User: The target is a WYL domain-containing protein.

Target sequence: MTGRALEVRYLSRSKSEMHDFILHPQGIVVRYRVTYLLAMAGDYDDVRQFALNRIHSARISEQPGRVNPGFRLQAYVHSGAFGYPMSPEPVVLRARVRPAVAWLLRETPLSESQVLSAEADAGGWYQLEARVPDDRQTQWWLQSMGAEIDVLEPRAWRDAIHRQARQILGQETGEAK

Starting minibinder sequence: MDEEFEKIIERFEESMDPEDRRILEIARLAVEIFKELGYSRSEQESFLSTVLINYAKYREENR

A model of the two together, with the target as the first chain:
Amino acid sequence: MTGRALEVRYLSRSKSEMHDFILHPQGIVVRYRVTYLLAMAGDYDDVRQFALNRIHSARISEQPGRVNPGFRLQAYVHSGAFGYPMSPEPVVLRARVRPAVAWLLRETPLSESQVLSAEADAGGWYQLEARVPDDRQTQWWLQSMGAEIDVLEPRAWRDAIHRQARQILGQETGEAK
Amino acid sequence: MDEEFEKIIERFEESMDPEDRRILEIARLAVEIFKELGYSRSEQESFLSTVLINYAKYREENR
């Protein structure tokens, strides 16, 4: 399956210069309050990080996008590209997930210890348990799933996700605290 | 995209500073491409939610 490319005008951080890129988007991640578009540029095969706030303008190109068949967003996050903690101690994640996330997890497991129920329960949830890194990228990934994942443990992660969702809804009503 | 989700995104966009709205516009373009790559509706919504949650965190901390 192929997508289209994205034409961007990008402000280089180090030189304060505008550069034009043809990007082949692969995903979006967040690190330390910066949202990055993960993409290959031009004819290069490596996946690079482009800060969204440095993209001055963008438009979808009619050129076909290149694919990286070996790219896995979860593996990229685990590789340490985003400042993976030097000695992360894994924690046990327990969650329930909707079918789309369950399908994704069968294709790209969170870790080798992942256990995912074979069938959904009566409420349409699959049960998930895995040992995962205790880092911000894991927590961001969980948050990015939105309502498609219900984190049960660690309780601190569940509470953080729910707090952020409540804050966003409060902004919608104008009652943000 | 789900209709209720789109309403939430539109209301959030209205609350953003005008010069920051470009961030969401670029994320929407990327998500159009992700759809062509086979990402599901829920994955598409998760990418947009991630962008907005990060923006909200940034505004809260730099308030």

Model: All structures and binding outcomes here are computational estimates, and none has been measured.

User: The first variant has tyrosine in place of Glu36 and tryptophan in place of Glu60. Glu36, in helix 2, touches target Gly3 and holds Arg4 by a salt bridge and a backbone hydrogen bond; Glu60 has no steady contact. True or false: binding changes very little from the template, our best design so far.

Model: False; predicted binding deteriorates sharply, and the variant cannot be placed confidently. Losing the Arg4 pairing is a plausible cause, though either edit could contribute.

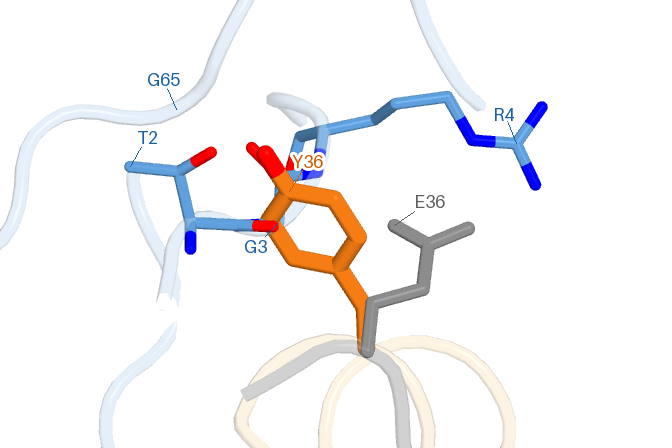
Tyrosine in place of Glu36 near target Gly3 and Arg4, with the old side chain gray, the new one orange and target residues blue. The close-ups each come from a single predicted structure, whose polar contacts are dashed; some don't hold up in repeat predictions, and the text doesn't count them.

User: In helix 2, Ile26 rests on target Ile55, and Leu37 on target Thr2. In which direction do leucine in place of Ile26 and glutamine in place of Leu37 push binding?

Model: Steeply downward, in the prediction. Leu26 touches target Leu52 and Ile55, while Gln37 meets Val67 and hydrogen-bonds to the Pro25 backbone. The binder shifts, and its Ile23 leaves Leu52, so disturbed packing may outweigh the gains.

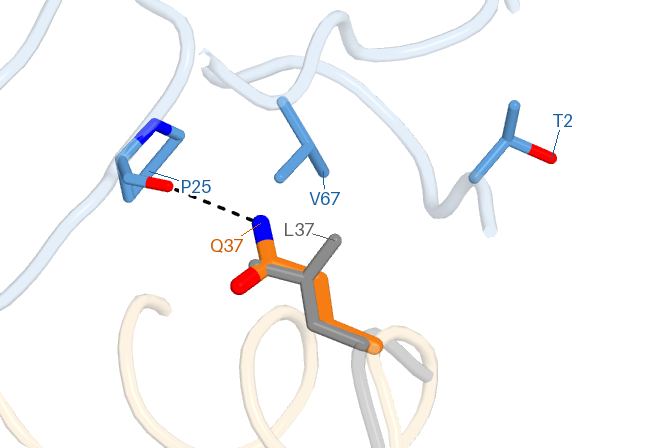
Glutamine in place of Leu37, with target Thr2, Pro25 and Val67.

User: Leu29, in helix 2, nestles against target Leu6, Ala58 and Ile60. Would histidine in its place hurt the binder's grip?

Model: Yes, it is expected to weaken binding greatly. His29 keeps the same three neighbours in a shifted pose. A rigid, polar ring may fit this nonpolar patch poorly.

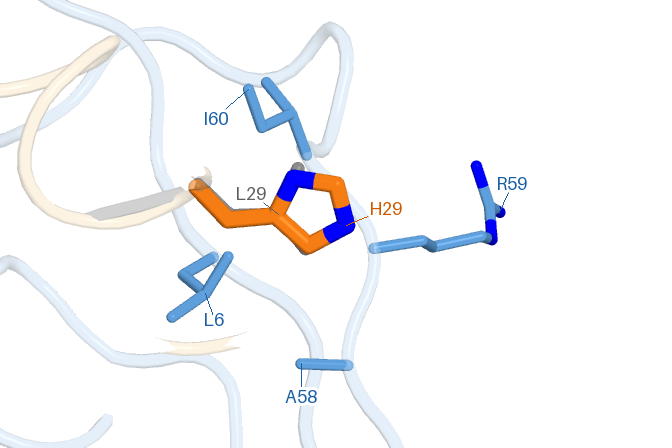
Histidine in place of Leu29, with target Leu6, Ala58 and Ile60.

User: Further along, Glu32 touches target Ile60, and Ile33 lies among target Arg4, Leu6, Pro25 and Ile60. With proline in place of Glu32 and serine in place of Ile33, how does the variant compare with the template?

Model: It is predicted to bind worse. Pro32 meets target Met1, Ser33 keeps only Pro25, and binder Glu36 loses Arg4. Proline may distort the helix, and serine probably leaves isoleucine's space underfilled.

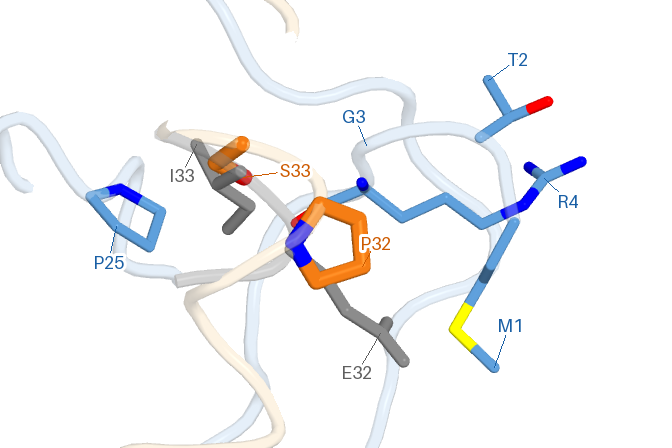
Proline in place of Glu32 and serine in place of Ile33, with target Met1, Arg4 and Pro25.

User: Take phenylalanine in place of Leu29, on that nonpolar patch, and aspartate in place of Gly38, a loop residue grazing target Met1. True or false: binding barely changes.

Model: False; computed binding falls greatly, with no reliable pose. The ring could crowd the patch, or the loop could need glycine's flexibility.

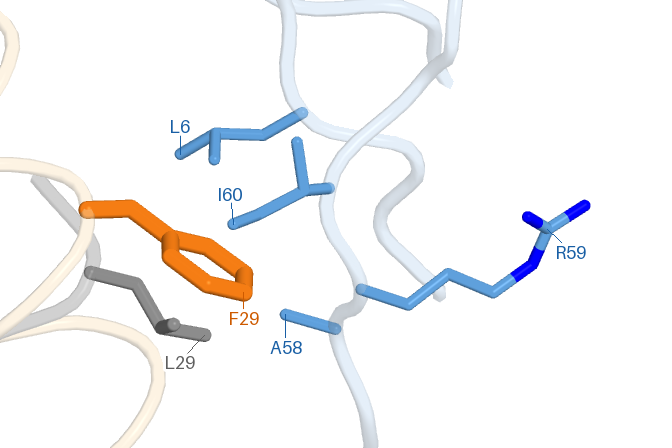
Phenylalanine in place of Leu29, with target Leu6, Ala58 and Ile60.

User: Which way does binding move with tyrosine in place of Leu29, on the same patch, and threonine in place of Ser42, which has no steady contact in helix 3?

Model: Far downward, as modelled. The pose shifts, with Tyr29 keeping leucine's partners and Thr42 finding none. As with histidine, I suspect the ring's shape, though this pair does not isolate it.

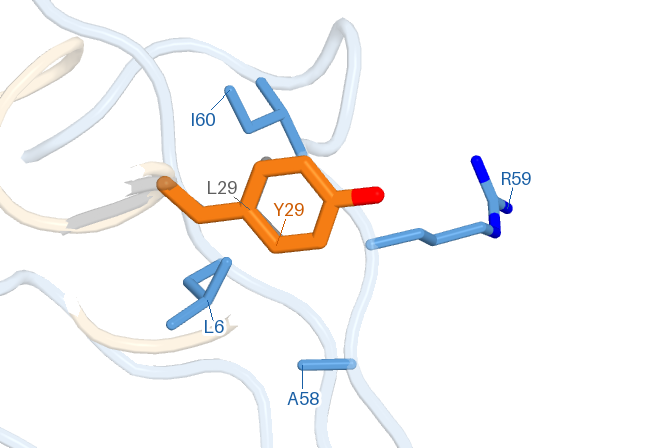
Tyrosine in place of Leu29, with target Leu6, Ala58 and Ile60.

User: In helix 3, Phe47 lies against target Gly27 and Ile28, and Thr50 against Val30. Would glutamine in place of Phe47 and leucine in place of Thr50 hurt the grip?

Model: No, they improve predicted binding, and both enter the template. Gln47 keeps those neighbours and adds a hydrogen bond to the Ile28 backbone. Leu50 only brushes the target, and as the pose shifts, binder Tyr58 reaches target Arg33. Satisfying an exposed backbone group on a strand may explain the gain, but either edit could be responsible.

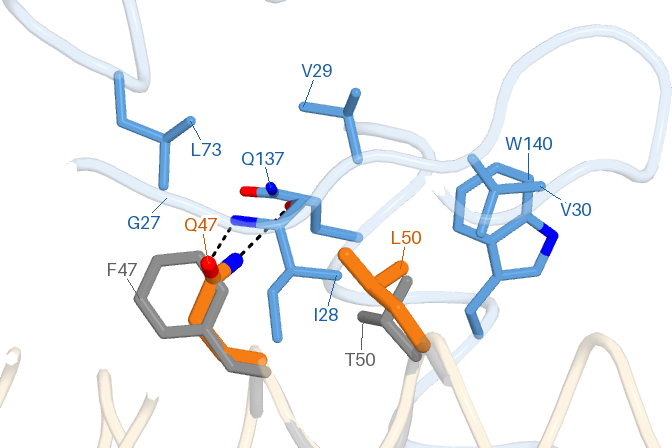
Glutamine in place of Phe47 and leucine in place of Thr50, with target Gly27, Ile28, Val30 and Gln137.

User: Arg41 and Glu45, early in helix 3, make no lasting target contact. With proline in place of Arg41 and valine in place of Glu45, how does the binder compare?

Model: It is predicted to bind far worse, and its placement is uncertain. Contacts do not explain this; both replacements may destabilize the helix.

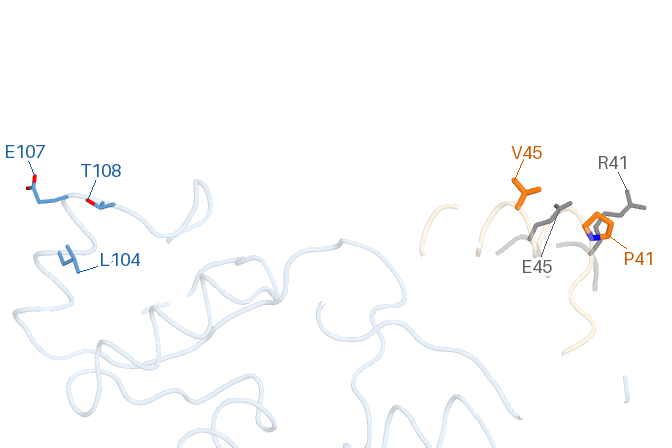
Proline in place of Arg41 and valine in place of Glu45, with target Leu104, Glu107 and Thr108.

User: Leu37 touches target Thr2, while Lys57 in helix 3 has no steady partner. True or false: glutamine in place of Leu37 with glutamate in place of Lys57 changes little.

Model: False; modelled binding improves, and the template takes both edits. Gln37 again meets target Val67 and bonds to the Pro25 backbone, while Glu57 forms a salt bridge with target Arg136. Either polar pairing could help. This hints that Leu26 was the trouble in the earlier Gln37 variant, although the template has since changed.

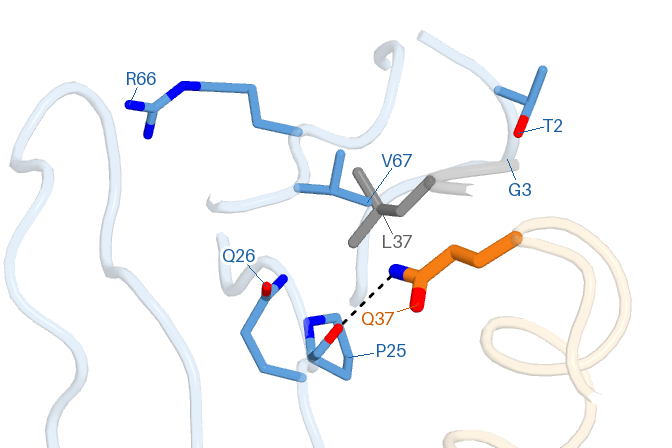
Glutamine in place of Leu37, with target Thr2, Pro25, Gln26 and Val67.

User: In which direction does lysine in place of Leu29, beside target Leu6, Ala58 and Ile60, push binding?

Model: Nowhere much; predicted binding stays put, and the template keeps leucine. Lys29 loses Leu6 but touches Ile60 and hydrogen-bonds to the Ala58 backbone. Unlike a ring, its flexible chain may fit along the patch, with the new bond offsetting lost packing.

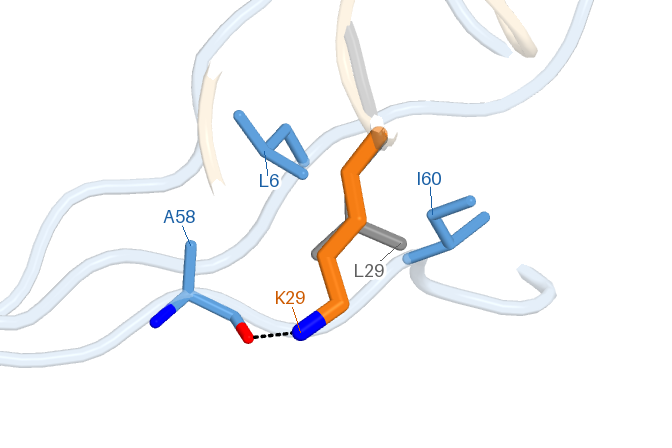
Lysine in place of Leu29, with target Leu6, Ala58 and Ile60.

User: Leu29 covers that patch, and Leu50 skims target Ile28, Val29, Val30 and Gln137. Would phenylalanine in place of each hurt the grip?

Model: Yes, severely, according to the prediction. Phe29 adds target Arg59 to its neighbours, and Phe50 merely grazes Val30. The loss fits the other rings tried at position 29, though Phe50 may share the blame.

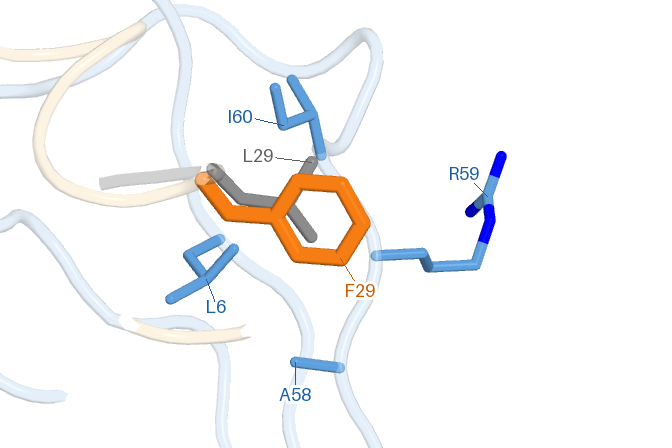
Phenylalanine in place of Leu29, with target Leu6, Ala58, Arg59 and Ile60.

User: Glu36 pairs with target Arg4, and Gln47 bonds to target Ile28. With tyrosine in place of Glu36 and methionine in place of Gln47, how does binding compare?

Model: It is computed to be much worse. Tyr36 lies along target Met1, Thr2 and Gly3, and Met47 touches Ile28 without the hydrogen bond. Binder Glu57 also loses its salt bridge. Packing alone apparently cannot replace these polar links.

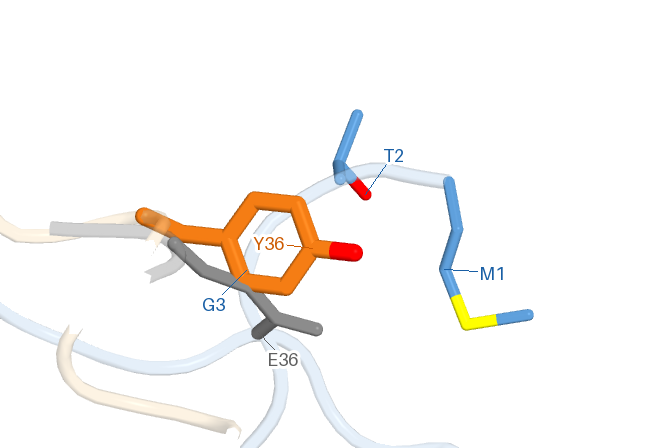
Tyrosine in place of Glu36, with target Met1, Thr2 and Gly3.

User: Tyr39, in the loop, hydrogen-bonds to the backbone of target Gln26. True or false: tryptophan in place of Tyr39 makes little difference.

Model: False; predicted binding improves, and Trp39 joins the template. It gives up that bond and settles against target Leu73, while binder Gln37 gains target Thr2. The larger ring probably buries enough nonpolar surface to repay the lost bond.

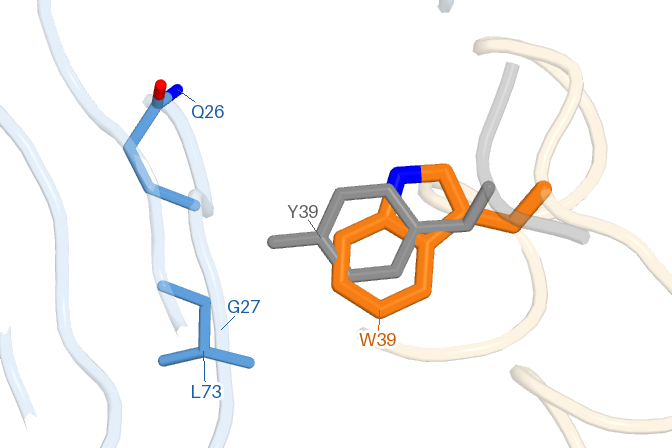
Tryptophan in place of Tyr39, with target Gln26, Gly27 and Leu73.

User: Ser49, in helix 3, has no regular target partner. Which way does methionine in its place push binding?

Model: Neither way appreciably, as modelled, so serine stays. Met49 reaches target Ser144, but touching a small polar residue probably buries little nonpolar surface.

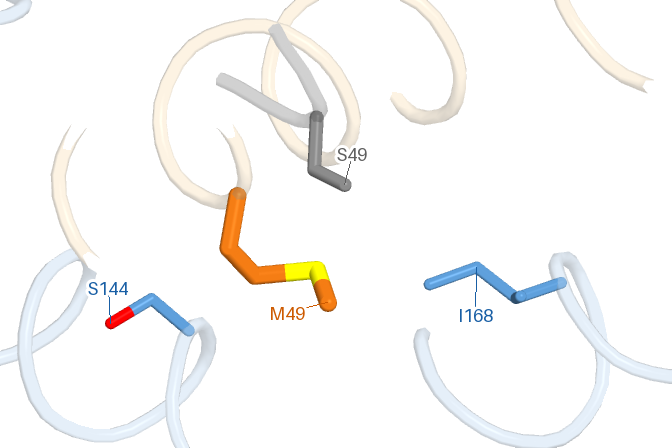
Methionine in place of Ser49, with target Ser144 and Ile168.

User: Trp39 rests on target Leu73, and Leu50 now leans on target Trp140. Would tyrosine in place of Trp39 and proline in place of Leu50 hurt the grip?

Model: Yes, predicted binding weakens greatly, and no trustworthy pose emerges. Tyrosine undoes an earlier gain, and proline, lacking a backbone amide hydrogen, likely disrupts helix 3.

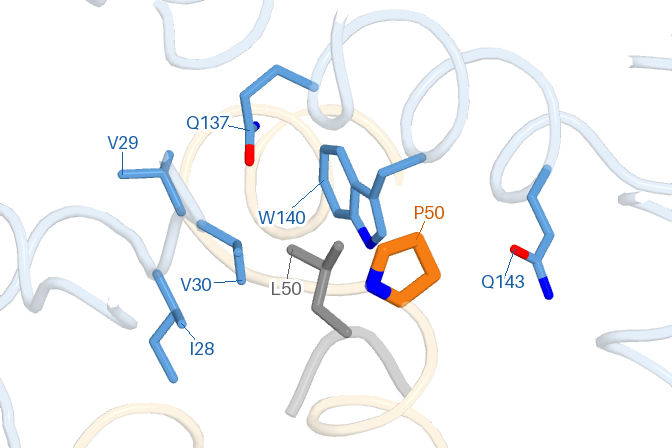
Proline in place of Leu50, with target Val30, Gln137 and Trp140.

User: Ala27, in helix 2, just reaches target Ile28 and Leu52, while Ile33 sits among Arg4, Leu6, Pro25 and Ile60 of the target. How does tyrosine in place of Ala27 with phenylalanine in place of Ile33 compare?

Model: That variant is expected to bind far worse. Without a dependable pose I can only infer that one or both rings are too bulky for these spaces.

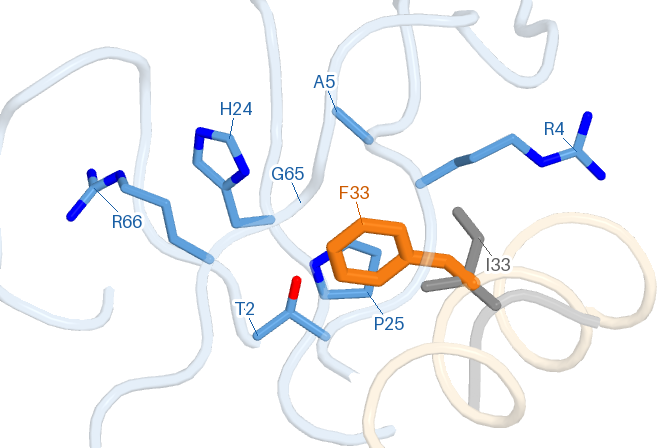
Phenylalanine in place of Ile33, with target Arg4, Ala5 and Pro25.

User: Gln47 touches target Ile28 and bonds to its backbone. True or false: phenylalanine in place of Gln47 changes binding very little.

Model: False; computed binding drops sharply. Phe47 still touches Ile28 but cannot make the hydrogen bond, and binder Phe34 loses Ile28 as the pose shifts. This lone reversal shows that glutamine matters in this template, probably through that bond.

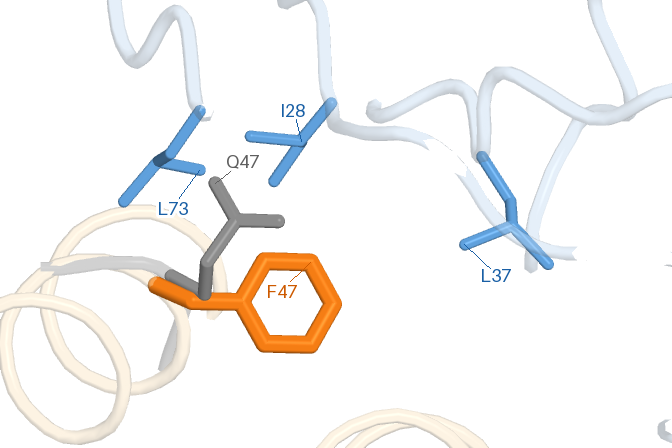
Phenylalanine in place of Gln47, with target Ile28, Leu37 and Leu73.

User: Leu29 and Ile33 both contact target Leu6 and Ile60. In which direction do glutamine in place of Leu29 and methionine in place of Ile33 push binding?

Model: Strongly downward, by prediction. Gln29 loses target Ala58, and Met33 keeps Pro25 but trades its other partners for Gly3 and Gly65. Binder Glu36 loses its bond to the target's Arg4 backbone. Together the edits seem to loosen this stretch of helix 2.

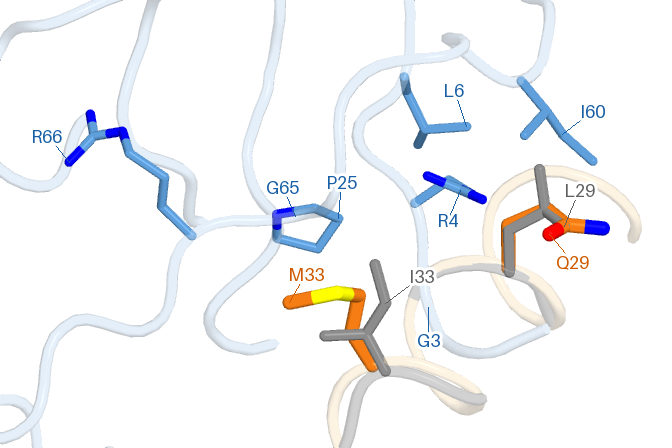
Glutamine in place of Leu29 and methionine in place of Ile33, with target Gly3, Leu6, Pro25 and Ile60.

User: In helix 3, Ala56 has no steady contact, and Glu57 pairs with target Arg136. With serine in place of Ala56 and tyrosine in place of Glu57, how does the binder compare?

Model: It is predicted to bind worse. Neither new residue holds the target steadily. The lost salt bridge is the likeliest reason, though serine also favors a helix less than alanine does.

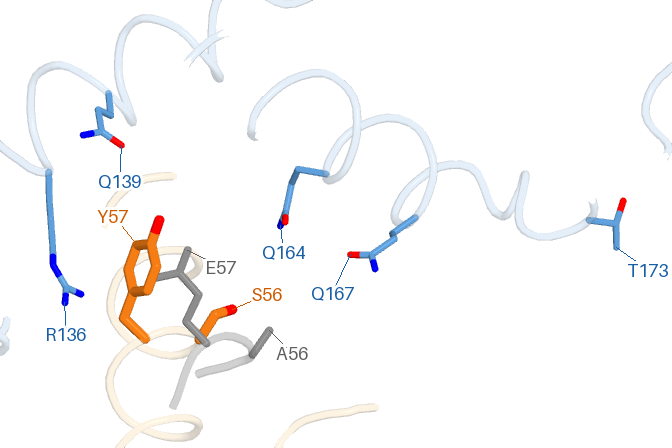
Serine in place of Ala56 and tyrosine in place of Glu57, with target Arg136, Gln139 and Gln164.

User: Which design is best overall?

Model: The template carrying Gln37, Trp39, Gln47, Leu50 and Glu57, which is predicted to bind far better than the starting design, with a confidently modelled interface.

Final sequence: MDEEFEKIIERFEESMDPEDRRILEIARLAVEIFKEQGWSRSEQESQLSLVLINYAEYREENR

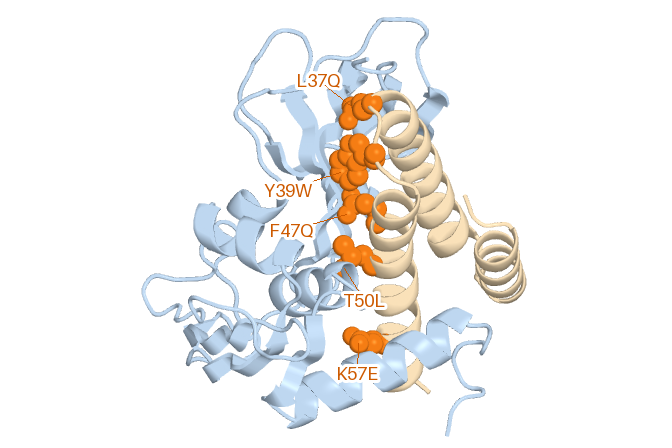
The whole final complex, with the target pale blue, the binder pale orange and side chains that differ from the start as orange spheres.

User: What does this target want from a binder?

Model: The predictions favor a nonpolar face on helix 2, where Ile23, Ile26, Leu29, Ile33 and Phe34 cover target residues including Leu52, Ile55, Leu6, Ile60 and Pro25. Position 29 suits leucine and tolerates flexible lysine. Tryptophan at 39 adds packing against target Leu73, and leucine at 50 meets target Trp140.

They also favor polar side chains that reach the target's backbone: Gln47 to Ile28 has the clearest support, alongside Gln37 to Pro25 and the unedited Asn54 to Arg33. Glutamates at 36, 57 and 61 pair with target Arg4, Arg136 and Arg33, respectively.

They disfavor rings at 29, nonpolar replacements for Gln47, replacing Ile33, tyrosine at 36 or 57, and proline within the helices. Of these warnings, only histidine at 29 and phenylalanine at 47 rest on single edits; the others are inferred from pairs.